# Fitting a nanobody to ribonuclease VapC

The surface of ribonuclease VapC that this nanobody covers is made of helices and their adjoining loops. It offers a patch of aromatic and aliphatic side chains, bordered by arginines, acidic residues and exposed backbone.

Target sequence: MILADTSVWIDHFRQVDAELRTIIEHDRLLCHPAVVGELALGSLRDRERVITFLAAQRQAFVATHDEVMTMIDRHGIFSMGIGYTDAHLLASILLDRRAALWTKDKRLQAAAEKAGASLHKPAHPRN

Starting nanobody, 120 residues: QVQLVESGGGVVQPGRSLRLSCAASGFTGIYFWSGWYRQAPGKQRELVASIITGSGRTNYADSVKGRFTISRDNSKNTMYLQMNSLKPEDTAVYYCAKLVFVDGGAETYWGQGTQVTVSS

This is the structural model for those sequences.
Amino acid sequence: MILADTSVWIDHFRQVDAELRTIIEHDRLLCHPAVVGELALGSLRDRERVITFLAAQRQAFVATHDEVMTMIDRHGIFSMGIGYTDAHLLASILLDRRAALWTKDKRLQAAAEKAGASLHKPAHPRN
Amino acid sequence: QVQLVESGGGVVQPGRSLRLSCAASGFTGIYFWSGWYRQAPGKQRELVASIITGSGRTNYADSVKGRFTISRDNSKNTMYLQMNSLKPEDTAVYYCAKLVFVDGGAETYWGQGTQVTVSS
């Protein structure tokens, strides 16, 4: 199961990503409410249908605020340039060993490695 | 030219069943998600049921769970909505929709709608 962050979705909306299409078609996509919320604040073509589509996908486990704060402290993932939404994604990955995070943000990749959260390595190069 | 055509709407008594069909033509690409929406007079259009093209996994609005079933026949390029135990609150125009992600965002193709009226 692949949890795509906001950066992956934004790039896909700009130019269709073939690997993300395959993940969606084979029902391997996880959606996180925080990612949906970030996308909902943006400028989306056909916004209502895209948000409804994302809400209808398999949903990631959502950590409580206290669980996120505990994870941040335990793994020392502060001062790394990641946001609170990013921390929530990491917490969700740690709660579900079958899940892997897909992000284009190198700071979030570094935080994931430090926390021991699984990362998805895309098969296709990115610029 | 992409076209979606709904059929199977009508007037029925409460507790009866209807089966809606959505025939697609002119599609040459892959679509990721198909669904049924409905719009009652004076209300916003709402998602009723959805199906993912690849896996066939379904999702339902709480108001129709256990009563409605979405299905598809890929050989006929047709999607169905089986509506059992119909209630007056199910009265609406029902639309089929198909979502495709394209460069620059997404496109949704809509049918013209079919009326379902549940009344005594």

Every structure and binding outcome here comes from computed models of the complex, and none is measured. Residues are numbered sequentially along each chain rather than by an antibody scheme. Each trial edits the running best, which is replaced only when a variant ranks higher.

Trial 1. F32->N + L99->Y changes two hydrophobic binder residues: F32 in CDR1 rests on target R21 and I24, and L99 in CDR3 on target F53. Following these edits, the complex shows impaired predicted binding. The variant has no reliable pose, so contacts cannot tell us which edit is responsible.

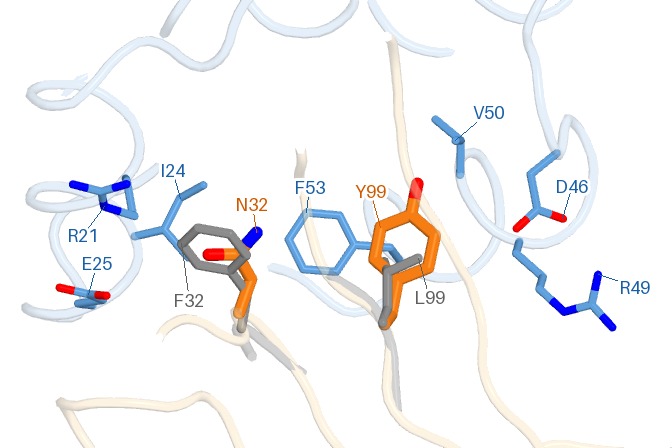
F32->N + L99->Y, with old side chains gray, new ones orange, and target residues, including R21, I24 and F53, blue. The close-ups each come from a single predicted structure, whose polar contacts are dashed; the text counts only contacts that most of the models share.

Trial 2. N59->R + L99->D replaces a CDR2 asparagine that grazes target A56 and the leucine on target F53. Our model suggests that the pair leaves recognition of the target about the same. Binder R59 finds no steady partner, while D99 forms a salt bridge with target R49. The pose shifts and binder W33 leaves target F53, so gains and losses may cancel. The starting design stays.

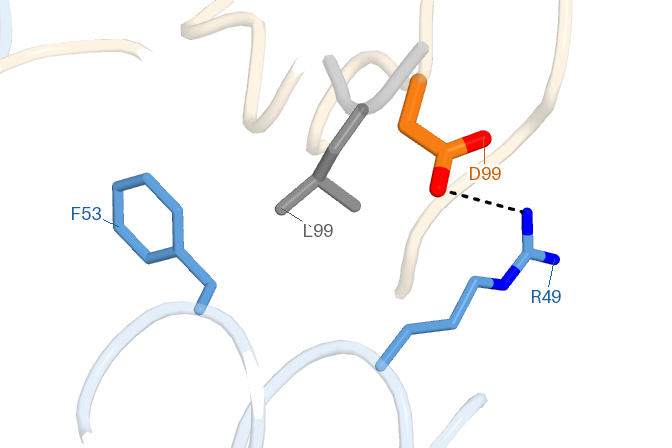
L99->D beside target R49 and F53.

Trial 3. I52->H + G104->K alters a CDR2 isoleucine that brushes target I24, E25, D27 and Q57, and a CDR3 glycine whose backbone hydrogen-bonds to that of target F13 and R14. After these edits, the predicted affinity is lower. No dependable pose emerges. A close backbone pairing may leave little room for lysine, but the histidine could also be responsible.

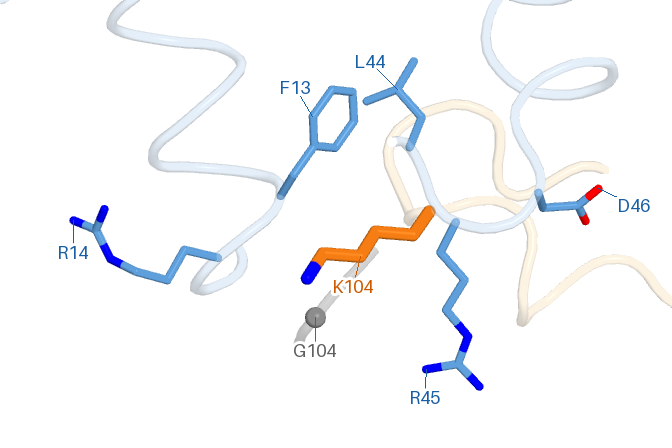
G104->K laid onto the earlier design's pose, near target F13, R14 and R45.

Trial 4. F32->G + D103->E removes the ring on target R21 and I24 and lengthens a CDR3 aspartate that touches target Q15 and hydrogen-bonds to the V16 backbone. Once both edits are made, the binder is expected to grip more tightly than the running best does. Both new residues make only glancing contact, but binder V102 and G104 now engage target R45, and binder R57 bonds to the backbone of target A56. These indirect gains may explain the result. Both edits carry forward.

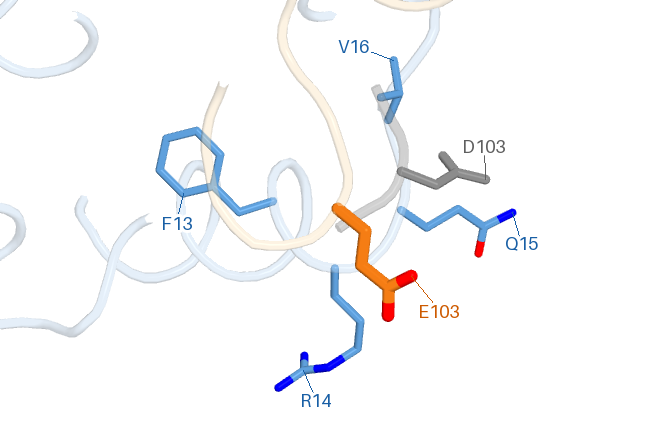
D103->E beside target F13, R14, Q15 and V16.

Trial 5. R57->N shortens the CDR2 arginine that hydrogen-bonds to the backbone of target A56. Following this edit, the modelled complex shows weaker binding. There is no trustworthy pose to inspect, though asparagine may simply lack the reach to keep that bond.

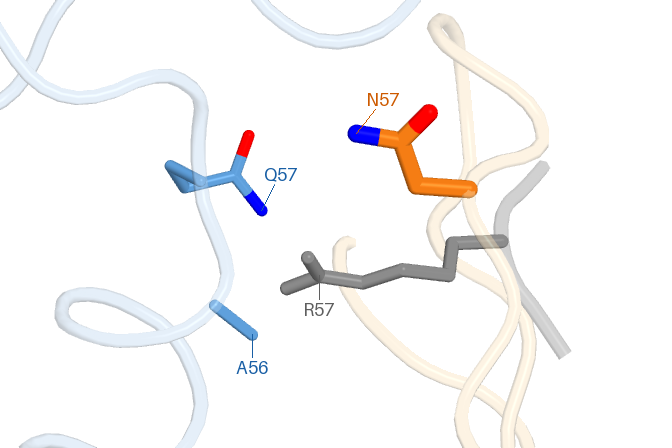
R57->N beside target A56 and Q57.

Trial 6. G32->Y puts a ring where glycine only skims target F53. Our model suggests that this enhances recognition of the target. The tyrosine lies against target R21 and I24, and binder framework residues Y37 and L47 meet target R49 and T52, respectively. The added packing probably outweighs the loss of binder R57's bond to the target backbone. This variant becomes the running best.

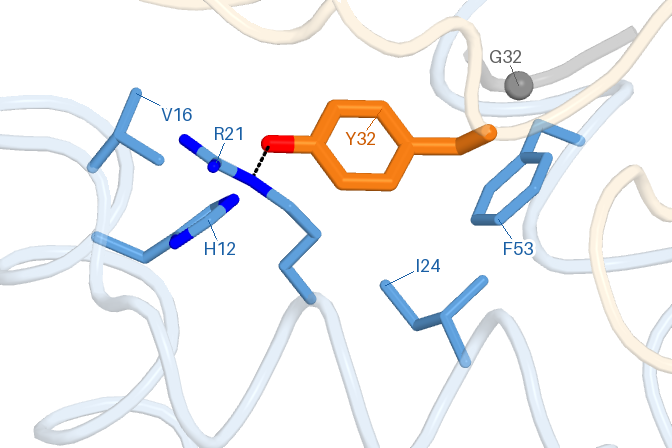
G32->Y among target H12, R21, I24 and F53.

Trial 7. Y32->I + S55->N replaces that tyrosine on target R21 and I24, along with a CDR2 serine that touches target H26 and pairs backbones with E25. After these edits, the computed affinity is higher. The pose shifts: binder I32 and I52 settle on target F53, and binder N55 hydrogen-bonds to the backbone of target A56. Aliphatic side chains suit a phenyl ring, which may be the benefit, although neither edit is isolated. Both are kept.

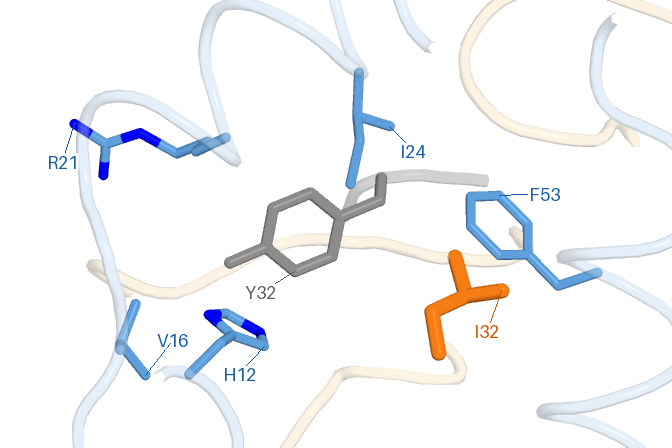
Y32->I with target R21, I24 and F53.

Trial 8. I32->G strips away the side chain resting on target F53. Once it is gone, the binder is predicted to grip far more loosely than the running best does. Glycine hardly reaches that ring, and new contacts elsewhere apparently cannot replace the lost packing. The same glycine belongs to an improvement in trial 4, but there it replaces a different residue and comes with a second edit.

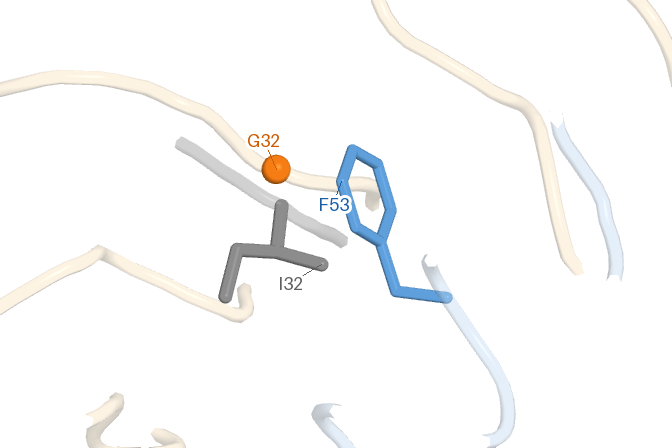
I32->G beside target F53.

Trial 9. N55->I + R57->G changes two binder residues near target A56: the asparagine bonds to its backbone, while the arginine now only grazes it. Following these edits, predicted binding is essentially unchanged. Binder I55 leans on target Q57 and R58, and G57 has no lasting contact. The arginine does little in this pose, which may be why it can be spared. Neither edit is kept.

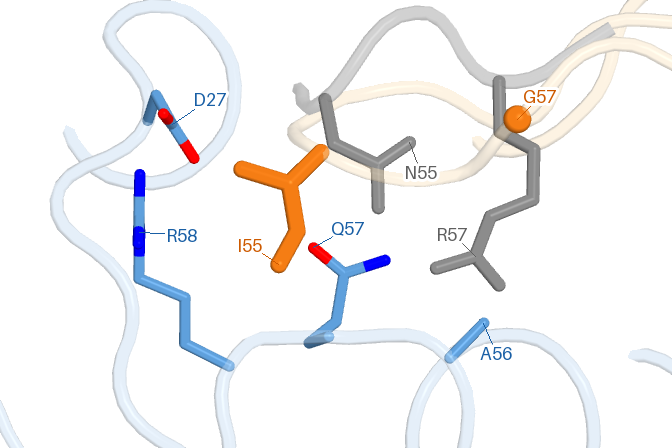
N55->I + R57->G near target D27, A56, Q57 and R58.

Trial 10. N55->G + T108->E replaces the asparagine bonded to target A56 and a CDR3 threonine that hydrogen-bonds to target R49. Our model suggests that the pair has little effect on recognition. The backbone of binder G55 bonds to target D27, and binder E108 forms a salt bridge with target R49. Each position seems to trade one polar contact for another, and the running best stands.

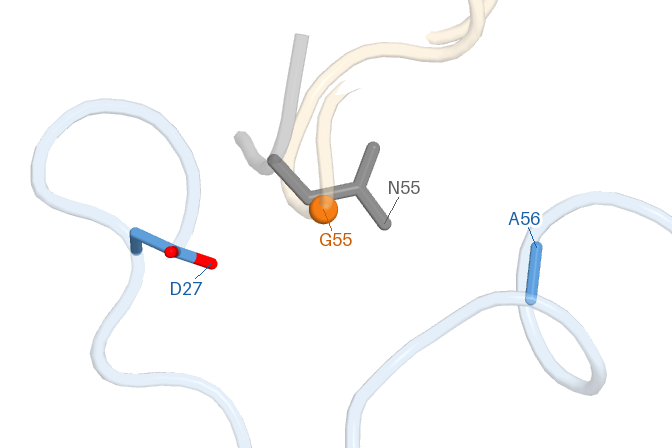
N55->G with target D27 and A56.

Trial 11. I30->S + N55->S swaps out a CDR1 isoleucine nestled against target H12, L20, R21 and I24, plus the asparagine bonded to target A56. After these edits, the predicted affinity is far higher. Binder S30 merely brushes target R21, while S55 pairs backbones with target E25 and touches H26 and D27. The pose shifts, moving binder I32 onto target I24 and E25 and returning binder W33 to target F53. The gain plausibly comes from this overall reseating, and both edits carry forward.

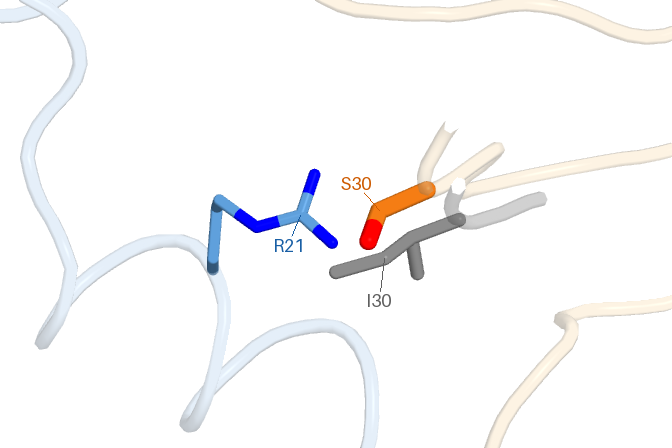
I30->S near target R21, with the old binder laid onto the new pose.

Trial 12. L99->E puts an acid in place of the leucine now lying against target R49. Once this edit is made, the binder is expected to hold the target far more loosely than the running best does. The glutamate still touches target R49 but also sits close to D46, and the pose shifts. Repulsion between the acids is a likely cause. The shorter aspartate in trial 2, in a different background, bridges to the arginine without that close approach.

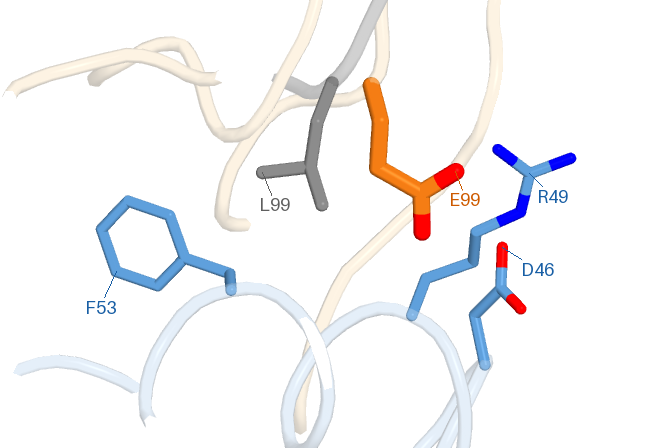
L99->E among target D46, R49 and F53.

Trial 13. R57->D reverses the charge of an arginine that now forms a salt bridge with target D27, hydrogen-bonds to target Q57 and the A56 backbone, and lies against the like-charged R58. Following this edit, the complex shows severely impaired binding in the prediction. The aspartate holds no steady contact, and the pose shifts. It is probably too short for those bonds, and its charge is poorly suited to target D27.

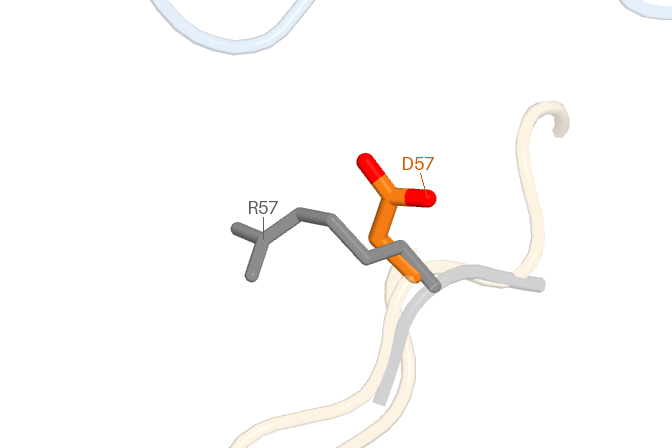
R57->D, with the old binder laid onto the new pose and no target residue near enough to draw.

Trial 14. V102->E replaces the CDR3 valine that rests on target R45. Our model suggests that this hinders recognition of the target. Despite its complementary charge, the glutamate only skims target R45 and F13, and two CDR2 contacts are lost. Valine's compact nonpolar surface seems to serve better than an acid that forms no salt bridge.

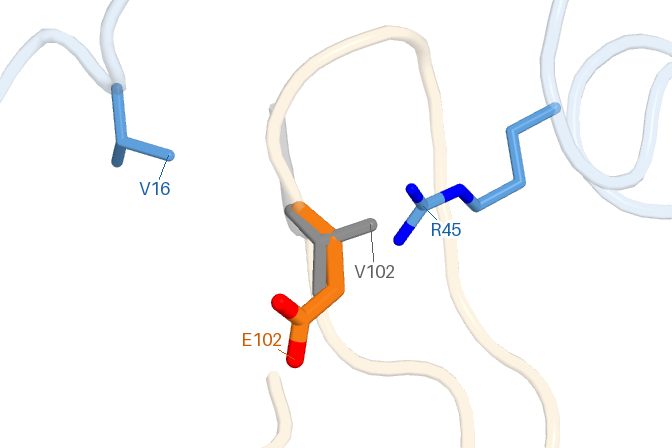
V102->E beside target V16 and R45.

Trial 15. I52->R + G104->R changes the isoleucine against target I24 and the glycine that pairs backbones with target F13 and R45. After these edits, the computed affinity is far lower. The variant cannot be placed with confidence. Either arginine could plausibly crowd a close fit, one at a hydrophobic contact and the other at the backbone pairing.

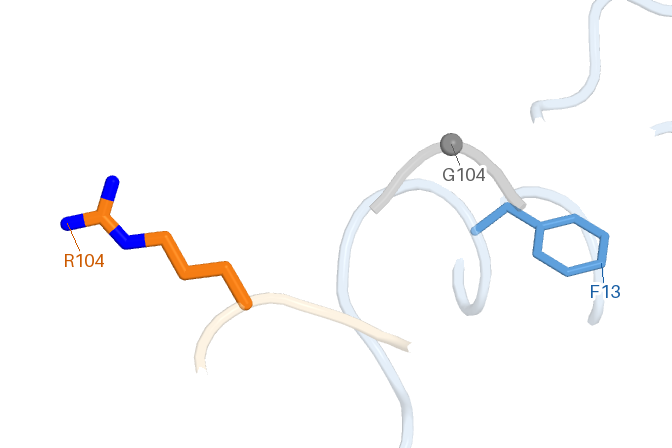
G104->R laid onto the earlier design's pose, beside target F13.

Trial 16. S50->K + V102->L enlarges a CDR2 serine that grazes target A56 and the valine on target R45. Once both edits are made, the predicted grip is far looser than that of the running best. With no reliable pose, the contacts offer no explanation, and the two edits cannot be separated.

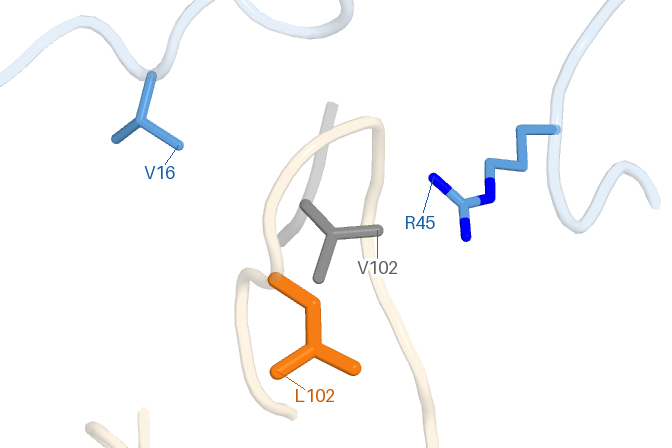
V102->L beside target V16 and R45.

Trial 17. R57->K + V102->K puts lysines in place of the arginine bonded to target D27, A56 and Q57 and the valine on target R45. Following these edits, the modelled complex shows much weaker binding. In a shifted pose, binder K57 has no stable partner and K102 scarcely reaches target F13 and R45. Lysine may be unable to reproduce arginine's spread of hydrogen bonds, and a positive charge near target R45 may add to the cost.

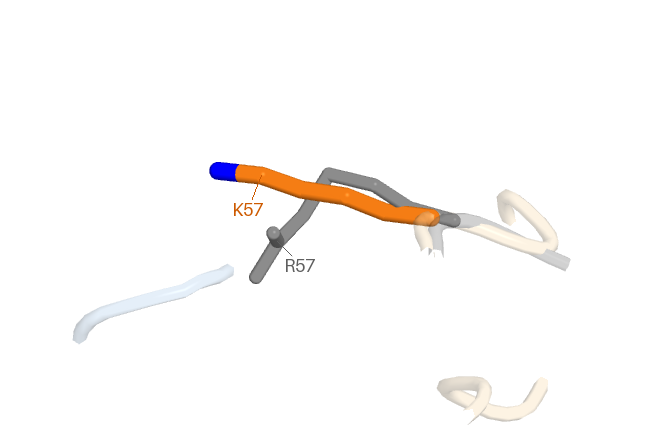
R57->K, with the old binder laid onto the new pose and no target residue within drawing range.

Trial 18. S50->V + R57->K changes the serine that brushes target A56 and the same arginine on target D27, A56 and Q57. Our model suggests that the pair greatly hinders recognition. Binder V50 makes no steady contact, while K57 keeps only the bond to the target A56 backbone. This again suggests that positive charge alone is not enough at binder position 57, although lysine is never tested by itself.

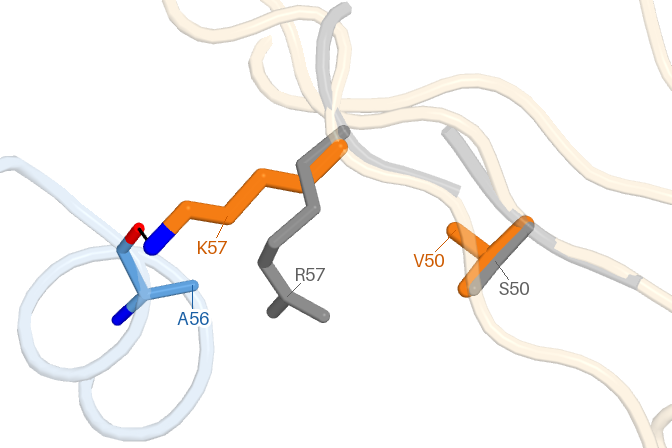
S50->V + R57->K near target A56, with the old binder laid onto the new pose.

The best design overall is the variant from trial 11. It differs from the start by I30->S + F32->I + D103->E, ranks far above it in predicted binding, and has a confidently modelled interface.

Final sequence: QVQLVESGGGVVQPGRSLRLSCAASGFTGSYIWSGWYRQAPGKQRELVASIITGSGRTNYADSVKGRFTISRDNSKNTMYLQMNSLKPEDTAVYYCAKLVFVEGGAETYWGQGTQVTVSS

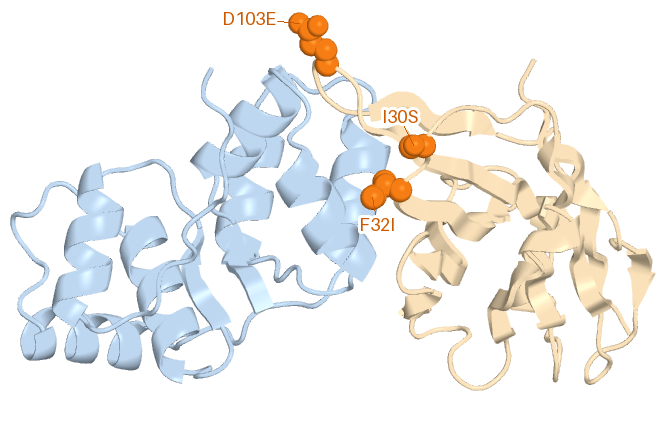
The whole final complex, with the target pale blue, the binder pale orange, and side chains that differ from the start as orange spheres.

The predictions favor a binder that covers VapC's hydrophobic patch with aromatic and aliphatic side chains. Binder F101 sits among target W9, H12, F13, I24 and F53, and binder W33 covers target T52 and F53, though neither is varied here. Binder I32 and I52 meet target I24, and in single edits both isoleucine and tyrosine outrank glycine at position 32. Framework residues Y37, L47 and W110 extend the binder's cover over target R49 and T52.

Around that patch, the predictions favor polar contacts with the proper reach. In CDR2, that means arginine at 57 to span target D27, A56 and Q57, and serine at 55 against the target E25 backbone, accompanied by serine at 30 in CDR1. In CDR3, it means leucine at 99 and valine at 102 against target R49 and R45, and glycine at 104 for backbone pairing. Binder E107 adds a salt bridge to target R45, and T108 a hydrogen bond to target D46.

The models argue against glutamate at binder position 99 or 102, even with a target arginine nearby, and against replacing binder R57 while it is engaged. On the weaker evidence of paired edits, they also disfavor larger side chains at binder position 50 and bulky basic ones at 52 and 104.